# Editing a minibinder against a cysteine-rich secretory protein family member

The surface covered by this binder belonged to a cysteine-rich secretory protein family protein from Roseobacteraceae. It combined part of a helix, a neighbouring positively charged loop and the edge of a strand. The binder was an 89-residue minibinder. All structures and binding outcomes here came from a model, and none was measured.

Target sequence: MLRLLLSMALLLPSALMADKLATNELNAFRGGQGVPALSYNPKLEQAAKSHADDMVKRGFFSHTGSNGSDVGERVRKTGYNWCFVAENIAKGQNGLDAVMAAWSKSPGHRANLLSRKAKEFALYEAADRTWVMVLAAPCR

Starting binder sequence: MEELKKFVDKLKDDEDLALDFLDLVVWELKEEGKDVKIAKEFLEKFEKAKSKEEKKKVFLEFIEWAKKNYLEKLIYLVKQINFPFKPNQ

The binder's second helix ran across the target's helical residues K105, P107 and R110 and its loop residues S115, R116 and K117. Near the binder's C-terminus, P87 rested against target W82. Each design carried one edit and was compared with the baseline, the best design up to that point.

## D20V

Binder D20 lay against target S115 and R116, forming both a salt bridge with R116 and a hydrogen bond to its backbone. With D20V engineered in, the binder was predicted to be a far looser partner. The model could not place it reliably, probably because valine offers neither a charge nor a side-chain hydrogen bond acceptor.

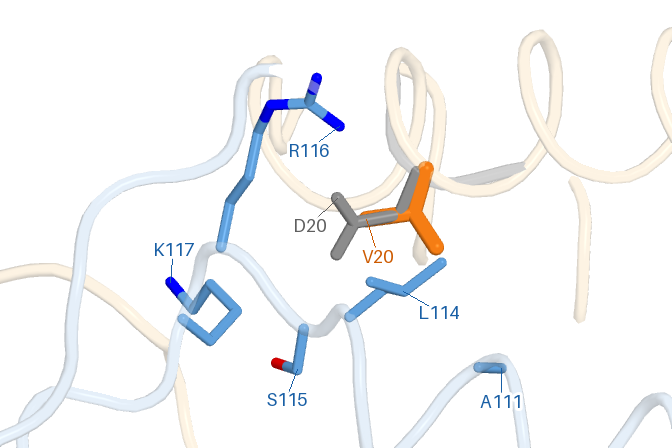
D20V laid onto the earlier pose near target S115, R116 and K117, with the old side chain gray, the new one orange and target residues blue. Throughout, dashed lines are the polar contacts of just the one model drawn; the text counts only contacts that most of the models share.

## L19D

Binder L19, in the second helix, rested against target R116. Relative to the baseline, L19D made a much poorer predicted binder, with no dependable binding arrangement. An acid beside an arginine might look attractive, but arginine also has a hydrocarbon stem, which leucine may have covered better.

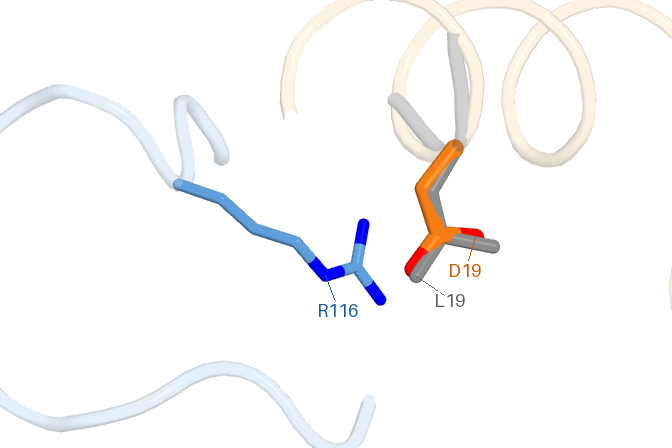
L19D laid onto the earlier pose beside target R116.

## L24F

Further along that helix, binder L24 sat against target P107. When L24F was evaluated, the modelled binding was far weaker than the baseline's, and the binder's position became uncertain. Phenylalanine kept the hydrophobic character, so its bulk or flat shape was the likely problem.

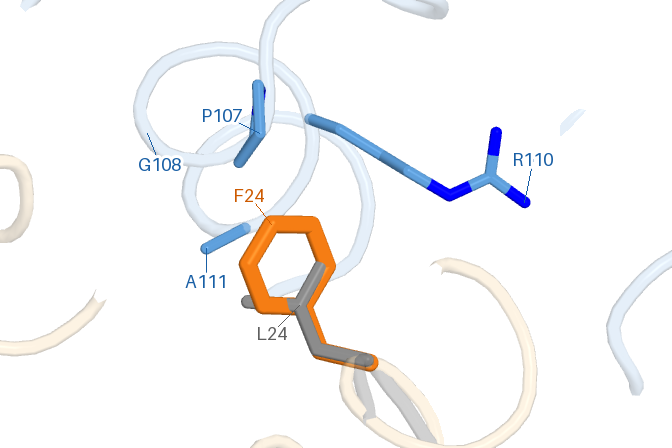
L24F laid onto the earlier pose near target P107, G108, R110 and A111.

## L19F

This edit put an aromatic ring where binder L19 had met target R116. L19F seemed to diminish predicted affinity sharply, and no trustworthy complex emerged. Aromatic rings can stack with arginine, but together with L19D, the result suggested a need for leucine's shape as well as its nonpolar surface.

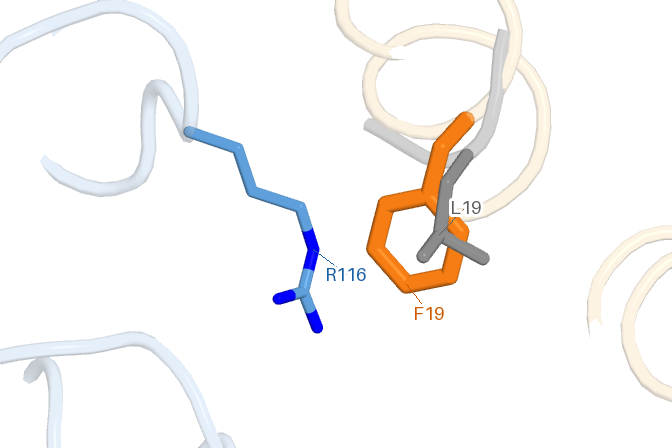
L19F beside target R116.

## D20S

Serine replaced the binder aspartate that held target R116 by both side chain and backbone. With D20S, the target was expected to find the binder a much looser partner. Its placement was unresolved. Serine can form hydrogen bonds, but it is short and neutral, and probably could not fill both roles.

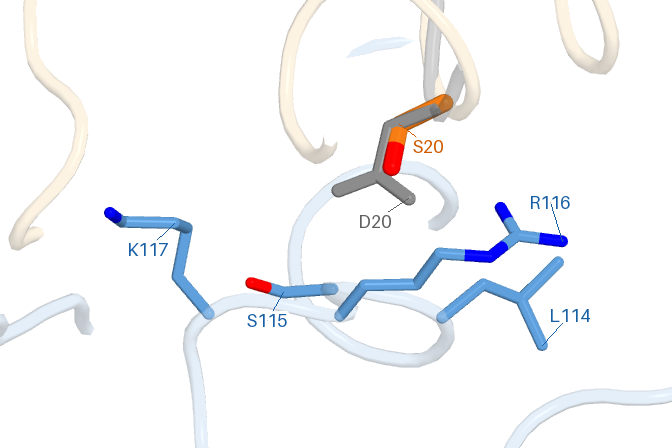
D20S laid onto the earlier pose near target S115, R116 and K117.

## L77Y

Binder L77, in the fifth helix, contacted target P107. Compared with the baseline, L77Y gave a better predicted binder and was carried forward. The tyrosine only grazed P107, while the binder shifted and its P87 gained a backbone hydrogen bond to target H63. The benefit may have come from this repositioning, since the ring's own contact did not explain it.

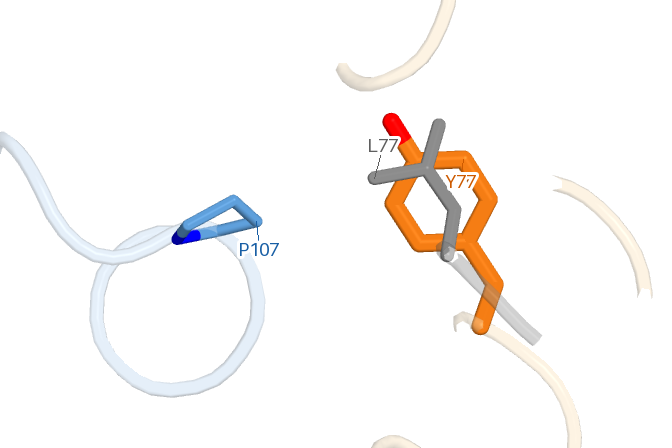
L77Y beside target P107.

## F85E

In the baseline, binder F85 in the C-terminal loop lay against target F84 and made backbone hydrogen bonds with target E87 and N112. The F85E design was computed to bind more loosely. The binder moved, leaving the glutamate in only faint contact with target W82. Binder P87 settled against W82 but lost its bond to H63. A charged side chain probably could not replace the ring on this hydrophobic patch.

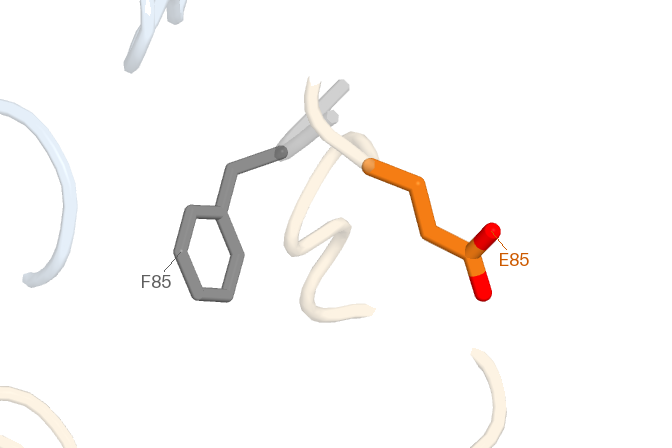
F85E with the old binder laid onto the new pose, where no target residue is close enough to be drawn.

## P84G

Binder P84, in the same loop, touched target V71 and V85. P84G appeared to enhance predicted affinity and joined L77Y in the baseline. Glycine merely brushed target F84, V85, A86 and N112, but the pose changed. Binder I81 reached target P107 and binder F85 reached V71 and W82, although the P87 bond to H63 was lost. Removing proline's backbone constraint plausibly let the hydrophobic neighbours seat themselves better.

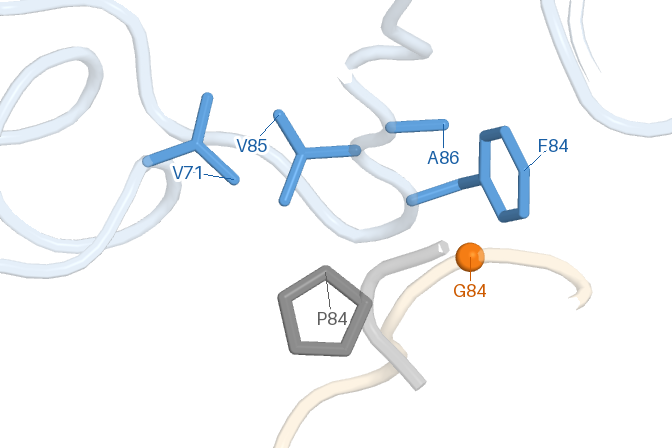
P84G near target V71, F84, V85 and A86.

## E28R

Binder E28, in the second helix, made only slight contact with target P107. Introducing E28R was predicted to leave a looser partner. Arginine touched P107 just as lightly, so the contacts did not explain the decline. Added positive charge facing a basic surface was one possible cause.

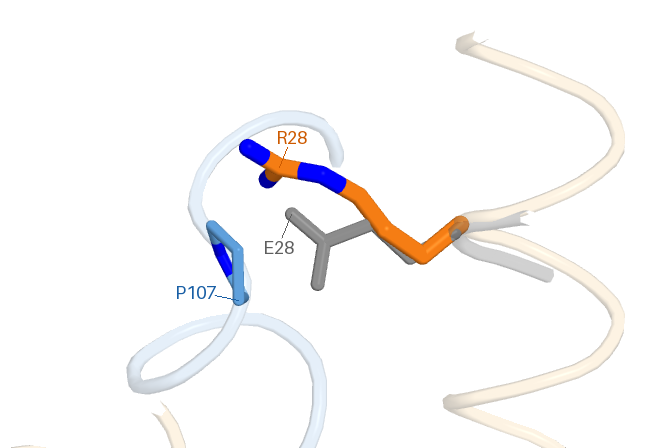
E28R beside target P107.

## D16P

Near the start of the second helix, binder D16 lay against target R116 and K117. Against the baseline, D16P made a far poorer binder in the prediction, and no reliable arrangement was found. Proline removed a negative charge beside these basic residues and may also have distorted the local backbone.

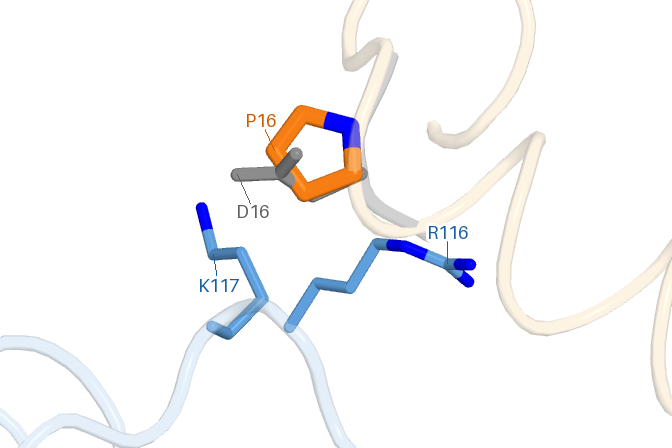
D16P near target R116 and K117.

## D20H

Histidine took the place of binder D20, the salt-bridge and hydrogen-bond partner of target R116. On evaluation, D20H gave much weaker predicted binding, with the complex poorly defined. Histidine is polar, but its larger, mostly neutral ring was unlikely to reproduce a compact carboxylate.

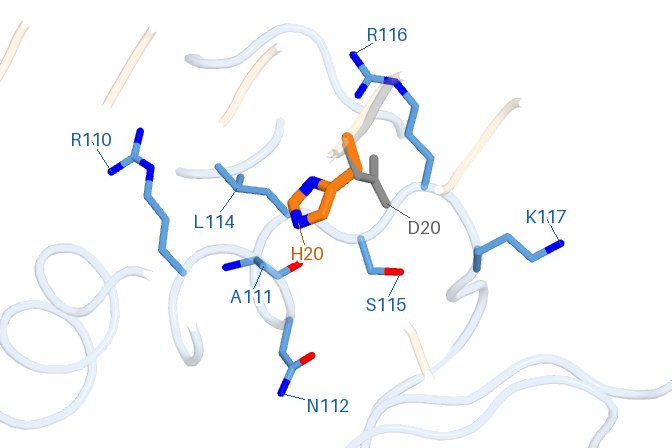
D20H laid onto the earlier pose near target A111, S115, R116 and K117.

## K86R

Binder K86, in the C-terminal loop, only skimmed target W82, C83 and F84. K86R seemed to reduce modelled affinity greatly. Arginine contacted W82 and C83 and formed a backbone hydrogen bond with C83, but it brought its positive charge close to target R76.

The binder shifted, gaining contacts from Y77 to target P107 and from N82 to target H63 and E87. It lost those of I81 with target P107, F83 with A111 and F85 with V71. Repulsion and lost hydrophobic contact probably outweighed the gains.

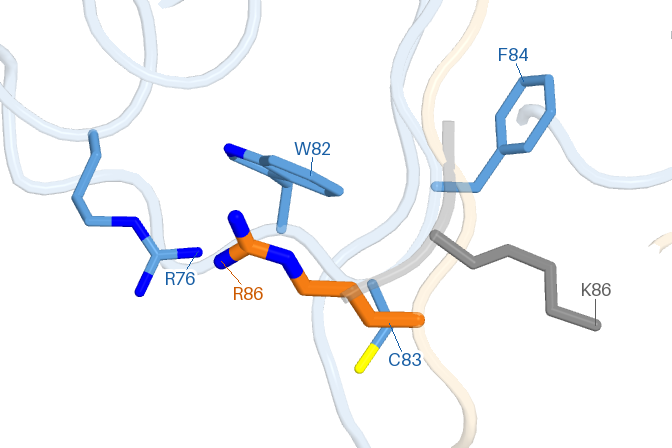
K86R near target R76, W82, C83 and F84.

## F85Y

Binder F85 now nestled against target V71, W82 and V85, with a backbone hydrogen bond to V85. With F85Y built in, the binder was expected to hold the target less tightly. Tyrosine lay against target K117 instead. Binder Y77, N82 and F83 gained contacts, but I81 left target P107 and G108, and F83 left A111. As with F85E, added polarity seemed unsuited to this position.

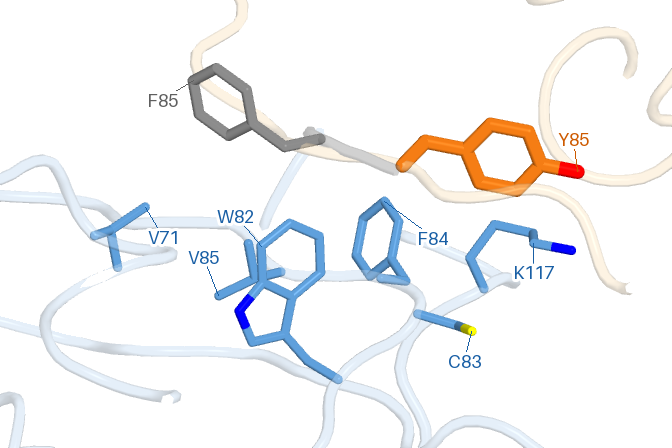
F85Y near target V71, W82, V85 and K117.

## L24D

Aspartate replaced binder L24, which covered target P107. Relative to the baseline, L24D produced a much poorer predicted binder that the model could not position with confidence. A charged group is a poor match for proline's nonpolar ring. Since phenylalanine had also fared badly, the site appeared to select for both size and hydrophobicity.

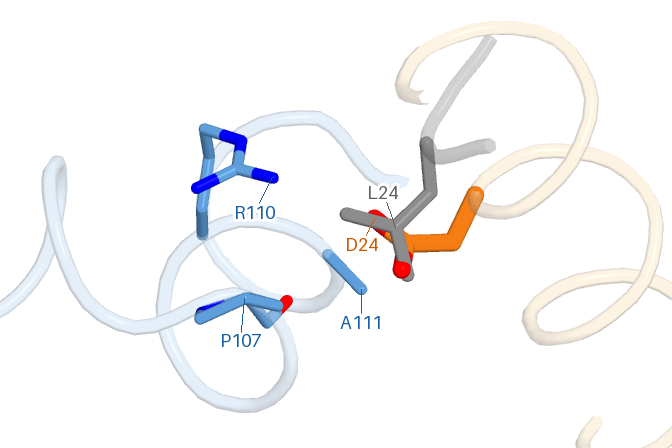
L24D near target P107, R110 and A111.

## K86N

This edit removed the charge of binder K86, which lay lightly against target W82, C83 and F84. The resulting K86N binder was modelled as looser than the baseline. Asparagine made a backbone hydrogen bond with C83, while binder Y77 gained contact with target P107 and N82 bonded to H63. However, I81 and F83 again lost their contacts with the target helix. Removing the charge was evidently not enough, perhaps because asparagine offered little nonpolar surface.

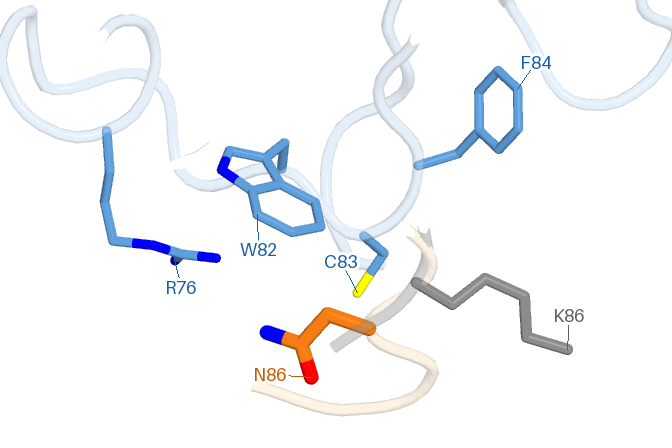
K86N near target R76, W82, C83 and F84.

## D20E

Glutamate preserved the charge with which binder D20 paired with target R116, while adding one methylene group. D20E appeared to cut predicted affinity severely, leaving no credible placement. Charge alone therefore seemed insufficient. Aspartate's exact reach probably let it engage the arginine's side chain and backbone together.

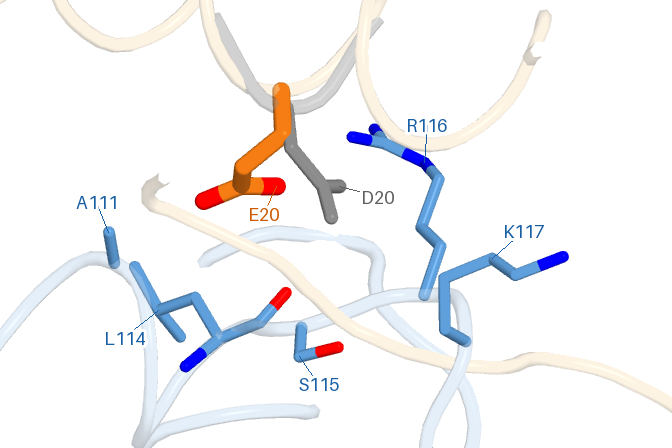
D20E laid onto the earlier pose near target S115, R116 and K117.

## D20G

Glycine removed the side chain that binder D20 had set against target S115 and R116. Carrying D20G, the binder was predicted to be a far looser partner, and its location was again uncertain. The likely cause was loss of the carboxylate, possibly compounded by glycine's tendency to weaken helices.

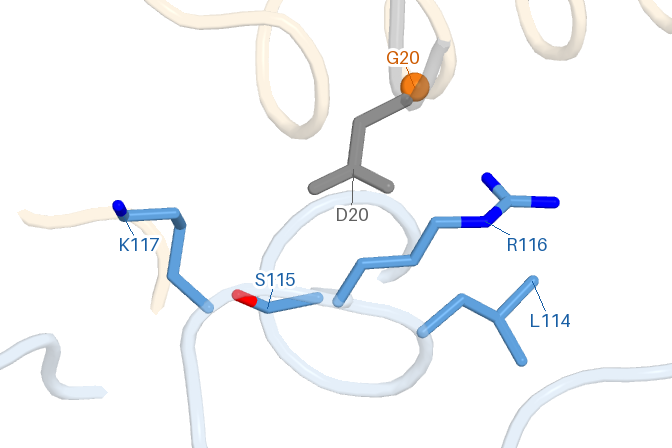
D20G laid onto the earlier pose near target S115, R116 and K117.

## K86F

Phenylalanine replaced binder K86 and its marginal contacts with target W82, C83 and F84. Compared with the baseline, K86F made a better predicted binder and was kept. The ring lay against target F84 and K117, although binder F85 gave up its contact with W82. Unlike arginine or asparagine, phenylalanine offered a broad nonpolar face, which probably suited the target's aromatic ring and lysine stem.

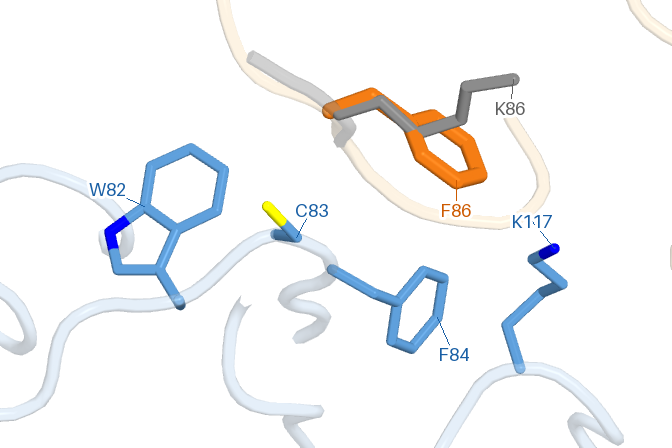
K86F near target W82, C83, F84 and K117.

## What this target wants from a binder

The best design combined L77Y, P84G and K86F. It was predicted to bind far better than the starting binder, with a confidently modelled interface.

Final binder sequence: MEELKKFVDKLKDDEDLALDFLDLVVWELKEEGKDVKIAKEFLEKFEKAKSKEEKKKVFLEFIEWAKKNYLEKLIYYVKQINFGFFPNQ

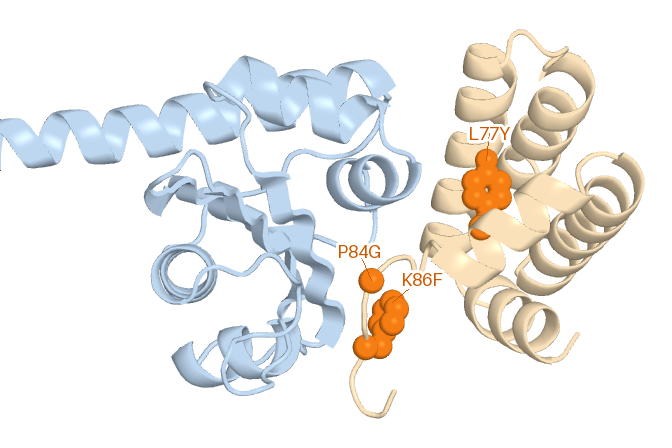
The whole final complex, with the target pale blue, the binder pale orange and the side chains that differ from the start as orange spheres.

The predictions favored an acidic face against the target's basic loop. Binder D20 was central, and no tested substitute served, even glutamate. D16 lay alongside it, while D14 and D23, which were never edited, formed salt bridges with target K117 and R116 respectively. Leucine was preferred at binder 19, against R116, and at 24, against P107, with W27 also covering the target helix.

In the binder's C-terminal region, the predictions favored tyrosine at 77 and a flexible glycine at 84 among hydrophobic neighbours. I81 and F83 met the target helix, F85 covered target V71 and V85, F86 met target F84 and K117, and P87 met W82 and C83.

The models argued against replacing D20, putting aromatic or acidic residues at binder 19 or 24, proline at 16, arginine at 28, or polar groups at 85. At 86, they favored a nonpolar ring over a polar side chain, especially one that brought positive charge near target R76.